# Reshaping a minibinder against a Myxococcus ParB/Sulfiredoxin domain-containing protein

The surface covered by this binder, on a ParB/Sulfiredoxin domain-containing protein from Myxococcus, combined short stretches of helix, strand and loop. It offered aromatic rings and other nonpolar groups among charged side chains, most of them acidic.

Target sequence: MDYSDHVVEVHPFEIFPRHEVRDAARLERIATSMAVDGWVGRPLLAIGDQGVTGSHRLAAARRLGVEVPVVVVDECERLTLAPRDGGADVYFDGVRLFEEEQFLAAFAELGLAVAVSLLNDEMAANNAE

Starting binder, 63 residues: ALEAVRELKRSIARELGHQYTRAVNAGDDASAARFEQLDKDNGSDFLRFKIRYRERMRRERRQ

In silico complex, binder last:
Amino acid sequence: MDYSDHVVEVHPFEIFPRHEVRDAARLERIATSMAVDGWVGRPLLAIGDQGVTGSHRLAAARRLGVEVPVVVVDECERLTLAPRDGGADVYFDGVRLFEEEQFLAAFAELGLAVAVSLLNDEMAANNAE
Amino acid sequence: ALEAVRELKRSIARELGHQYTRAVNAGDDASAARFEQLDKDNGSDFLRFKIRYRERMRRERRQ
């Protein structure tokens, strides 16, 4: 599935990060590379305004003040956001999602092939590190 | 009405983001933290508005 046709460019403050950035060295490496080469690689994945992937890349883009490519999954009756401090928790059929595998299963059940493909690529990249 | 509020939230996020970057470039960590918190508040306010708006629309559709 080619998700590049589904990308929008947004300011990085429009997307809540999924996680706090805890790896300062990784953030510095990404910011340094991004300052030279721009955004390289797959887009972010978000549900509405809530980021699912790419918290370090989002933080680097925020520091640099540059737009980010994002694939946005729309909220629906079965896939909802609930406010928390600094973002939103994600629910699928009333069950809070935490792990990438849970997000993947929810997207697959909803038939969201683009989101499934993008999240699979993200998980594959994370495992290779 | 929802789309207008969404665009307002997005516009505020962009402006806060510009101020955040300026603060970071100036080494002004206190201001950078303040702008980041204001954006968190802006996003949370919009999410609460969406929930209330959708609930109101659902009630108005019931027969």
């Amino acid at each position: 599935m080619d998700y590049s046709d589904h990308v929008v460019e947004v300011h990085p403050f429009e997307i809540f990060p999924r996680h706090e950035v805890r790896d300062a060295a990784r953030l510095e490496r990404i910011a340094t590379s991004m300052a030279v080469d721009g955004w390289v690689g797959r887009p972010l994945l978000a549900i509405g305004d809530q980021g699912v992937t790419g918290s370090h890349r989002l933080a680097a883009a925020r520091r640099l003040g540059v737009e980010v490519p994002v694939v946005v999954v729309d909220e629906c009756e079965r896939l909802t956001l609930a406010p928390r401090d600094g973002g939103a928790d994600v629910y699928f059929d009333g069950v809070r999602l935490f792990e990438e595998e849970q997000f993947l299963a929810a997207f697959a059940e909803l038939g969201l092939a683009v989101a499934v493909s993008l999240l699979n690529d993200e998980m594959a990249a994370n495992n290779a590190e | 009405a929802l789309e207008a509020v969404r665009e307002l939230k997005r516009s505020i996020a962009r402006e806060l983001g510009h101020q955040y970057t300026r603060a970071v470039n100036a080494g002004d960590d206190a201001s950078a933290a303040r702008f980041e918190q204001l954006d968190k508040d802006n996003g949370s306010d919009f999410l609460r508005f969406k929930i209330r708006y959708r609930e109101r629309m659902r009630r108005e559709r019931r027969q």

All structures and binding outcomes here came from computation, and none was measured in an experiment.

The binder's first helix lay against target His11, Phe13 and Glu14 and also reached Asp49, Arg62 and Gly65. Its second helix ran from target Phe13 and Arg62 to the strand carrying Leu81 and Pro83, with salt bridges to Glu75 in a loop. Each design below added replacements to the best design so far and was compared with it.

## D39N + G43Y + R48E

These replacements in the second helix were together predicted to strengthen binding, and the result became the best design so far.

Binder Gly43 had only grazed target Phe16. Tyrosine, a broad ring tipped with a hydroxyl, suited this partly polar patch: it packed against target Phe16, Asp49, Gly87 and Ala88 and hydrogen-bonded to Gln50. Binder Asn39 gave up the aspartate's salt bridge to target Arg62, but hydrogen-bonded to the Phe13 backbone and packed on Phe13 and Phe16. Binder Glu48 had less contact with target Pro83 than arginine had, and binder Arg10 switched from target Glu14 to Asp49. The tyrosine was a plausible source of the gain, though it was not tested alone.

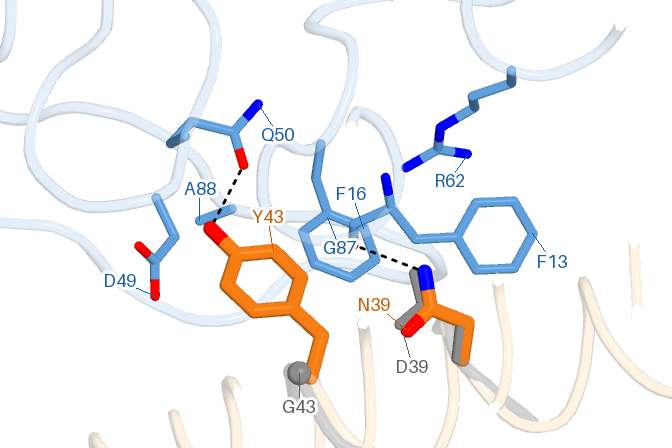
G43Y and D39N near target Phe13, Phe16, Asp49, Gln50 and Arg62, with old side chains gray, new ones orange and target residues blue. The close-ups each come from a single predicted structure, whose polar contacts are dashed; the description keeps to bonds found in a majority of the models.

## R10N

R10N was predicted to weaken binding sharply and was discarded. Binder Arg10, in the first helix, had formed a salt bridge with target Asp49, and with asparagine there the binder could not be placed with confidence. Since nothing else was replaced, this acidic part of the target probably needed the arginine's reach, its positive charge, or both.

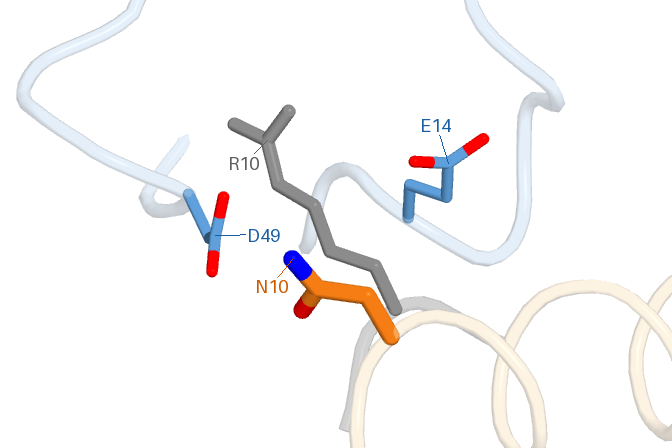
R10N laid onto the earlier design's pose, beside target Glu14 and Asp49.

## F35H

Predicted binding was about the same with F35H, which was not kept. In the binder's second helix, both phenylalanine and the smaller, more polar histidine only brushed target Phe13. The position seemed too peripheral for this exchange of rings to matter.

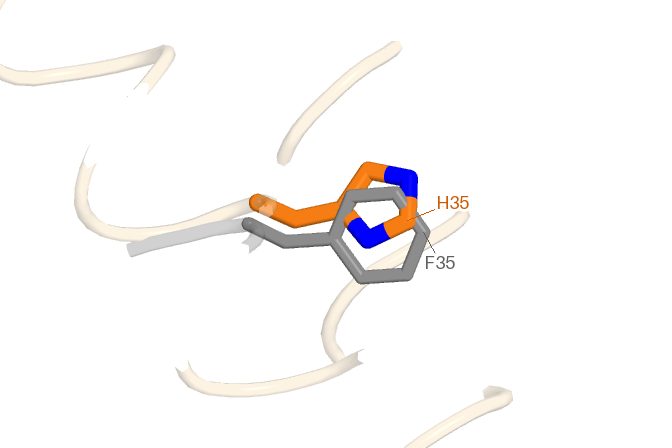
F35H, with no target residue close enough to be drawn.

## K9L + G17S

This pair in the first helix was predicted to weaken binding greatly and was dropped. Binder Lys9 had made a salt bridge to target Asp49 and a hydrogen bond to the Glu14 backbone, and a leucine side chain could make neither. Serine added a small polar group at binder Gly17, which had lain just within reach of target His11 and Phe13. No reliable complex emerged, and either replacement could have been responsible.

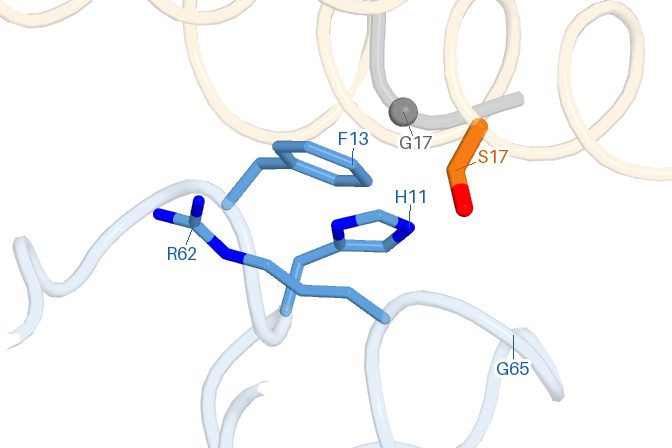
G17S with target His11, Phe13, Arg62 and Gly65.

## R6N + G17Q

With R6N + G17Q, predicted binding hardly moved, so the best design so far stood. Binder Asn6 lost the arginine's salt bridge to target Asp49, while binder Arg10 gained one to Glu14. Binder Gln17 packed on target Pro12 and Phe13 and hydrogen-bonded to the backbones of Phe13 and Arg62. A long, flexible, polar side chain could evidently fit here, although gains and losses may have cancelled.

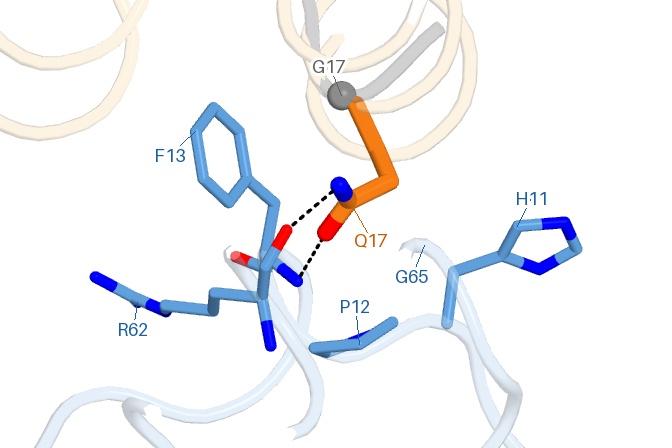
G17Q among target His11, Pro12, Phe13, Arg62 and Gly65.

## R14H + G17I

Together, R14H and G17I were predicted to weaken binding severely, and neither was retained. Binder Arg14 had packed against target Glu14 and paired with its charge, a role poorly suited to the shorter, mostly neutral histidine. Isoleucine put a branched, nonpolar group at binder position 17, near target His11 and Phe13. The binding arrangement became uncertain, and the two effects could not be separated.

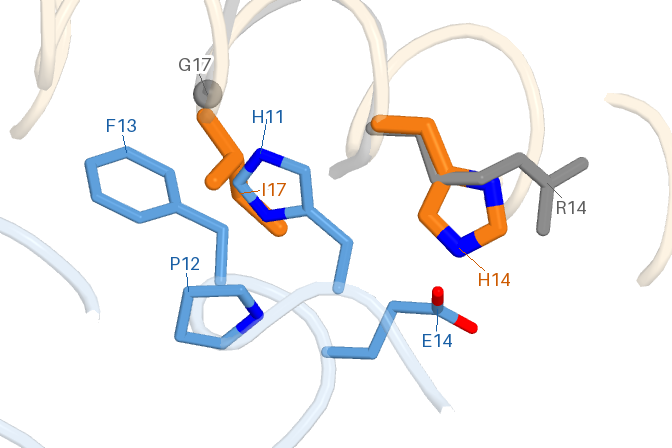
G17I and R14H laid onto the earlier design's pose, near target His11, Pro12, Phe13 and Glu14.

## G17A

Alone, G17A was predicted to weaken binding by a wide margin and was set aside. The new methyl group packed on target Phe13, but binder Ala13, one turn away, lost its packing on target Phe13 and Glu14. Binder Arg10 also traded target Asp49 for Glu14.

The methyl may have nudged the first helix out of place. Size alone could not explain this, since the larger glutamine had been tolerated alongside R6N, perhaps because its hydrogen bonds offered compensation that alanine could not.

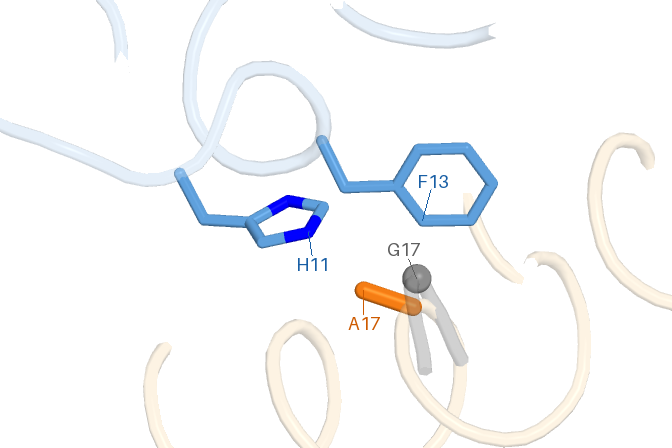
G17A beside target His11 and Phe13.

## G17V + Y43W

The design carrying G17V + Y43W was predicted to weaken binding markedly and went no further. It gave no dependable pose. At binder position 43, tryptophan brought a larger ring to the patch around target Phe16 and removed the hydroxyl suited to bonding with Gln50. However, valine at binder position 17, like alanine, added bulk with no side-chain hydrogen bonding, so tryptophan could not be singled out.

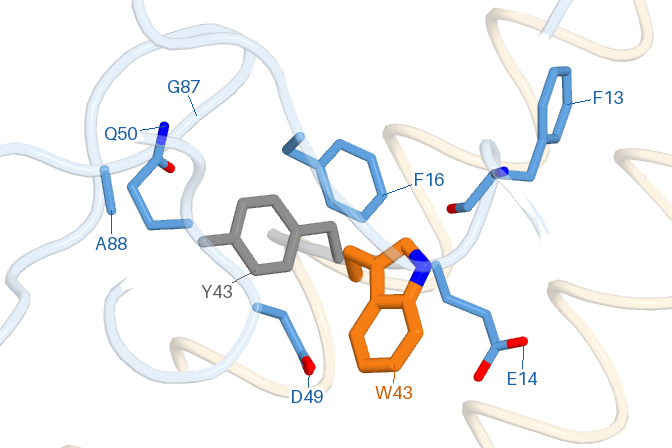
Y43W laid onto the earlier design's pose, with target Phe13, Phe16, Asp49, Gln50, Gly87 and Ala88.

## F35W + N39Y

These larger side chains in the second helix were predicted to weaken binding substantially and were not adopted. Binder Trp35 made no consistent contact with the target. Binder Tyr39 kept the asparagine's contacts with target Phe13 and Phe16 and added hydrogen bonds to Arg62 and the Ile15 backbone, along with packing on Arg62.

In the first helix, though, binder Ala13 lost its packing and binder Lys9 lost its bond to the target Glu14 backbone. Local gains may have come at the cost of the other helix's fit.

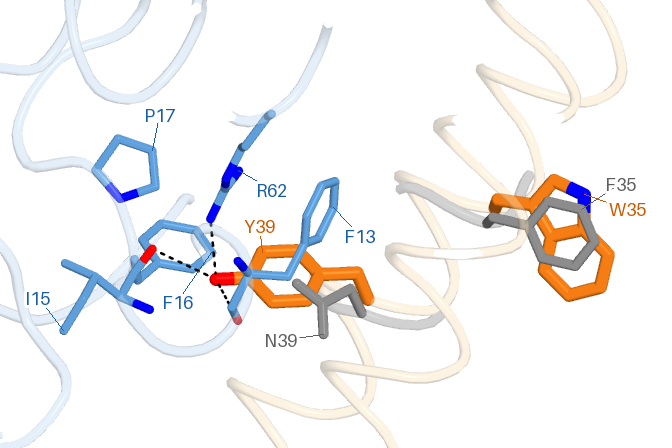
N39Y and F35W with target Phe13, Ile15, Phe16, Pro17 and Arg62.

## G17V + L47M

G17V + L47M was also predicted to weaken binding heavily and was left behind. Binder Met47 stayed on the target's nonpolar strand surface, packing on Leu81 and Pro83 where leucine had touched Pro83 and Ala88. Binder Val17 packed on target Pro12 and Phe13, but binder Lys9 lost its links to target Glu14 and Asp49, and binder Arg14 stopped packing on Glu14. These losses in the first helix made valine the likelier cause, without clearing methionine.

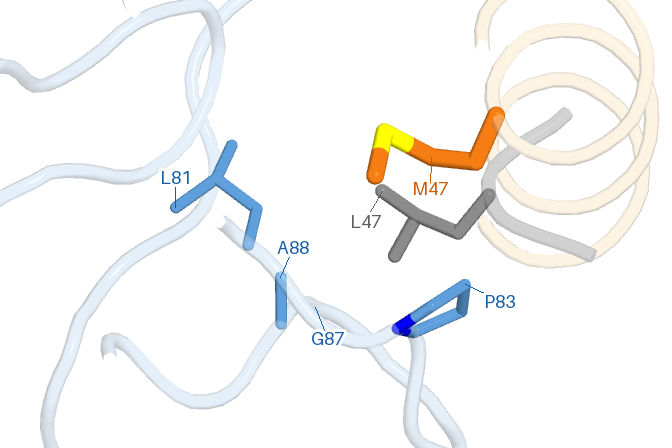
L47M near target Leu81, Pro83, Gly87 and Ala88.

## Y20R

The single replacement Y20R was predicted to weaken binding drastically and was rejected. Binder Tyr20, in the first helix, had packed on target Phe13, and arginine left the complex without a trustworthy pose. Losing the ring-to-ring contact was a likely reason, and adding positive charge near target Arg62 and Arg63 may have compounded it.

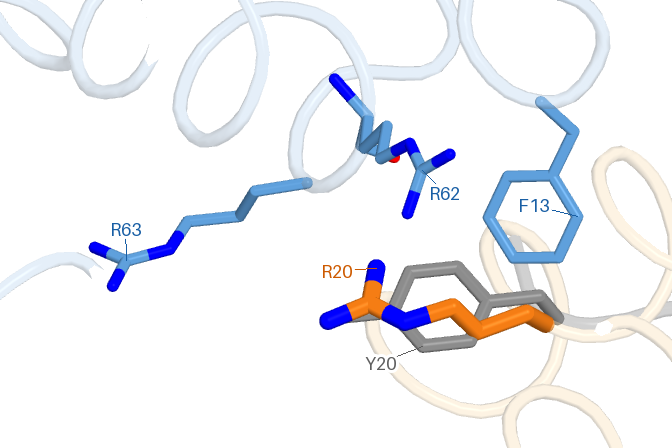
Y20R laid onto the earlier design's pose, near target Phe13, Arg62 and Arg63.

## F35Y + N39I + I51V

In combination, these replacements were predicted to weaken binding considerably, and none was carried forward. Binder Ile39 still packed on target Phe13 but lacked the asparagine's backbone hydrogen bond and its contact with Phe16. Binder Tyr35 had no lasting target contact, while binder Val51 touched target Pro83 as isoleucine had. As with F35W + N39Y, binder Lys9 and Ala13 lost contacts, suggesting that changes around binder positions 35 and 39 could unsettle the first helix.

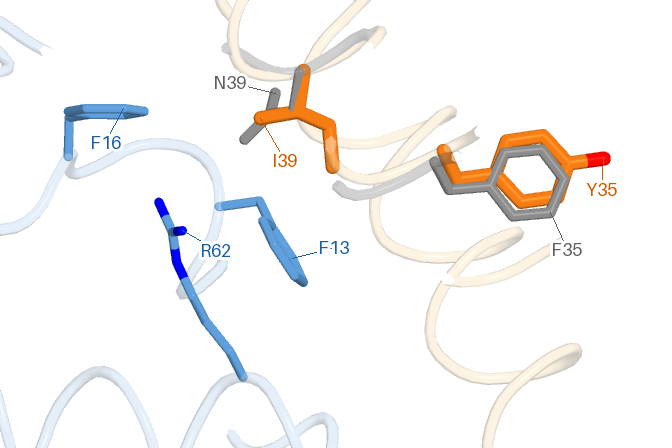
N39I and F35Y with target Phe13, Phe16 and Arg62.

## A13V + Y20L

A13V + Y20L was predicted to weaken binding steeply and was abandoned. Binder Ala13 had rested on target Phe13 and Glu14, where a branched valine may have been too bulky. Leucine kept binder position 20 nonpolar but removed the ring that had met target Phe13. No credible pose resulted, which was consistent with a need for that ring, although valine could also have been the cause.

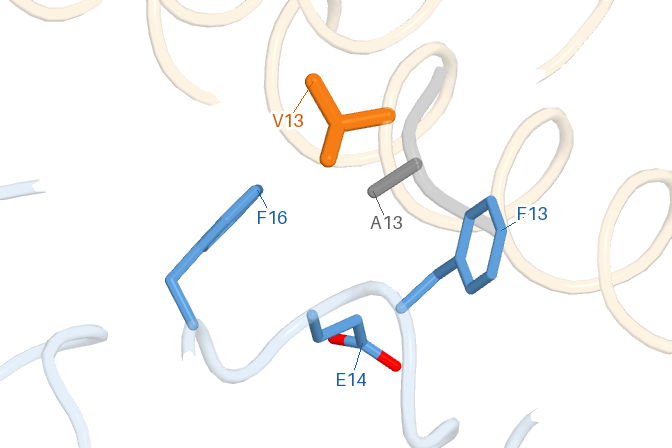
A13V laid onto the earlier design's pose, beside target Phe13, Glu14 and Phe16.

## T21V + L47E + I51P

This set was predicted to weaken binding dramatically, leaving the best design so far unchanged. The binder's position on the target became unclear. Glutamate put a charge where binder Leu47 had packed on nonpolar target Pro83 and Ala88. Proline, which tends to disrupt helices, replaced binder Ile51, another partner of target Pro83. Valine removed the hydroxyl of binder Thr21, near target Arg62 and Gly65. Any of these could have contributed.

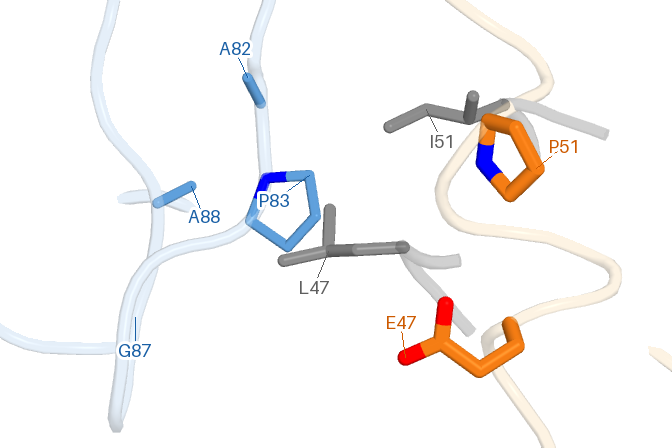
L47E and I51P laid onto the earlier design's pose, near target Ala82, Pro83, Gly87 and Ala88.

## K9Y + H18D

The pair K9Y + H18D was predicted to strengthen binding, and both replacements entered the best design so far.

Binder Tyr9 packed against target Asp49, giving up the lysine's salt bridge and its bond to the Glu14 backbone. Positive charge was therefore dispensable at this position. Binder His18 had only skimmed target His11, whereas aspartate, a good acceptor, hydrogen-bonded to it. Binder Arg10 gained packing on target Glu14, as did binder Tyr20 on Arg62 and Arg63, while binder Asn39 lost touch with target Phe16. The first helix may have settled more closely, but neither replacement could be credited separately.

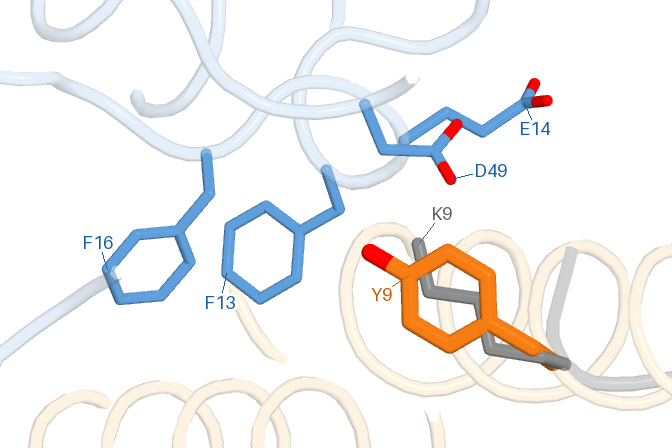
K9Y with target Phe13, Glu14, Phe16 and Asp49.

## T21A + K40R + L47V

These replacements made no appreciable difference to predicted binding and were not kept. Binder Ala21 lost the threonine's hydrogen bond to the target Arg62 backbone and its packing on Gly65. Binder Arg40 packed on target Phe16 as lysine had. Binder Val47 retained target Pro83 and Ala88 and exchanged Leu81 for Ala82, so a smaller nonpolar side chain seemed adequate. New contacts from binder Tyr9 and Arg10 to target Glu14 may have offset the losses.

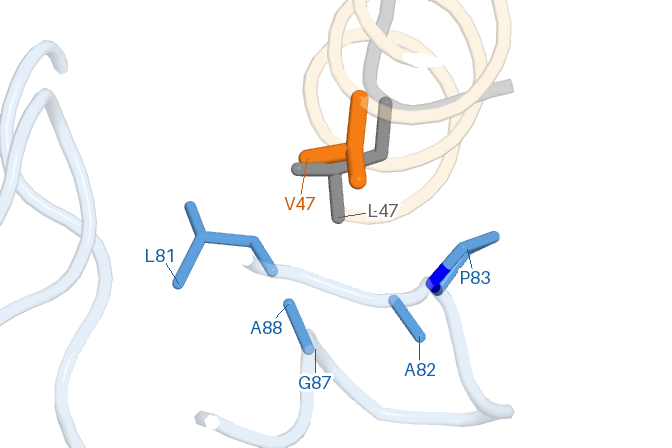
L47V near target Leu81, Ala82, Pro83, Gly87 and Ala88.

## E36D + L47V

Predicted binding stayed level with E36D + L47V, and the pair was passed over. Binder Asp36, like the longer glutamate, made only glancing contact with target Arg62. Binder Val47 again suited the nonpolar strand surface, covering target Leu81, Ala82, Pro83 and Ala88. Binder Arg6 and Lys40 gained salt bridges to target Asp49 and Glu20, respectively, while binder Leu16, Asn39 and Tyr43 each lost some contact, apparently an even trade.

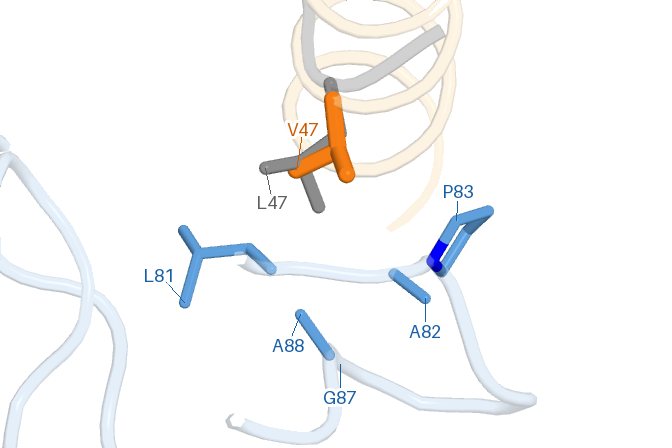
L47V with target Leu81, Ala82, Pro83, Gly87 and Ala88.

## T21A + E36D + K40R

This combination was predicted neither to strengthen nor to weaken binding noticeably, and the best design so far remained. Binder Asp36 now formed a salt bridge with target Arg62, and binder Arg40 added one to target Glu20 while staying on Phe16. Binder Ala21 again lost the bond to the target Arg62 backbone. The extra charge pairs brought no net benefit, possibly because water competes well for exposed charges.

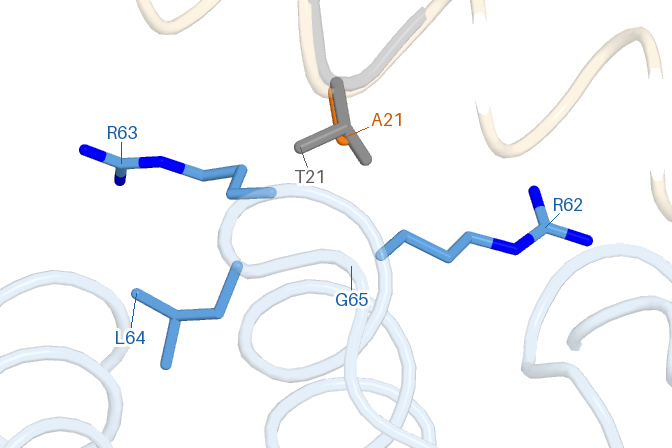
T21A beside target Arg62, Arg63, Leu64 and Gly65.

## K40N

On its own, K40N was predicted to strengthen binding, and it was carried forward. Binder Lys40 had packed on target Phe16, whereas the shorter, neutral asparagine lay against the target's loop at Gly86. Binder Asn39 regained target Phe16, binder Glu36 formed a salt bridge with target Arg62, and binder Tyr9 hydrogen-bonded to target Asp49. Binder Ala13 lost its packing on target Phe13, as did binder Leu47 on Ala88.

Removing a long, charged side chain may have let its neighbors fit better. That loss at binder Ala13 also showed that this contact was not essential.

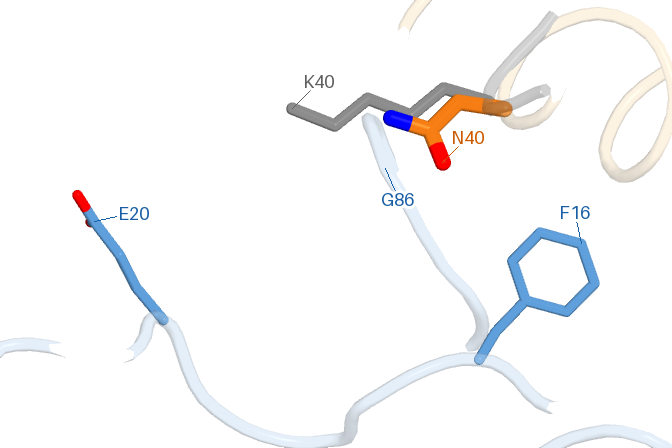
K40N with target Phe16, Glu20 and Gly86.

## The best design overall

The best design carried K9Y + H18D + D39N + K40N + G43Y + R48E. It was predicted to bind far more strongly than the starting binder, with a confidently modelled interface.

Final sequence: ALEAVRELYRSIARELGDQYTRAVNAGDDASAARFEQLNNDNYSDFLEFKIRYRERMRRERRQ

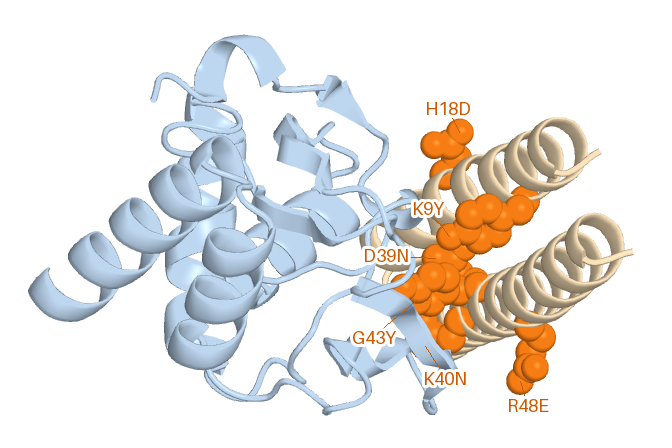
The whole final complex, with the target pale blue, the binder pale orange and side chains that differ from the start as orange spheres.

## What this target wants from a binder

The predictions favored close packing around target Phe13 and Phe16, supported by polar contacts on either side. Single replacements gave the clearest guidance on the binder: arginine at position 10 facing target Asp49, glycine over alanine at 17, tyrosine over arginine at 20 against target Phe13, and asparagine over lysine at 40 beside target Gly86.

Grouped replacements gave less certain support for binder Tyr43 between target Phe16 and Gln50, Asn39 against the target Phe13 backbone, Tyr9 on target Asp49, and Asp18 at target His11. Binder position 47 suited a nonpolar leucine or valine over target Pro83. The best model also kept binder Arg14 paired with target Glu14, and binder Lys50 and Arg54 with target Glu75, though the last two were never varied.

The predictions argued against nonpolar side chains at binder position 17 and against giving up Arg10 or the ring of Tyr20. More tentatively, they disfavored extra bulk at binder positions 13, 35 and 39, a charge at 47 and proline at 51. Added contacts did not reliably improve predicted binding, and the favored designs appeared to be those that gained locally while keeping both helices well seated.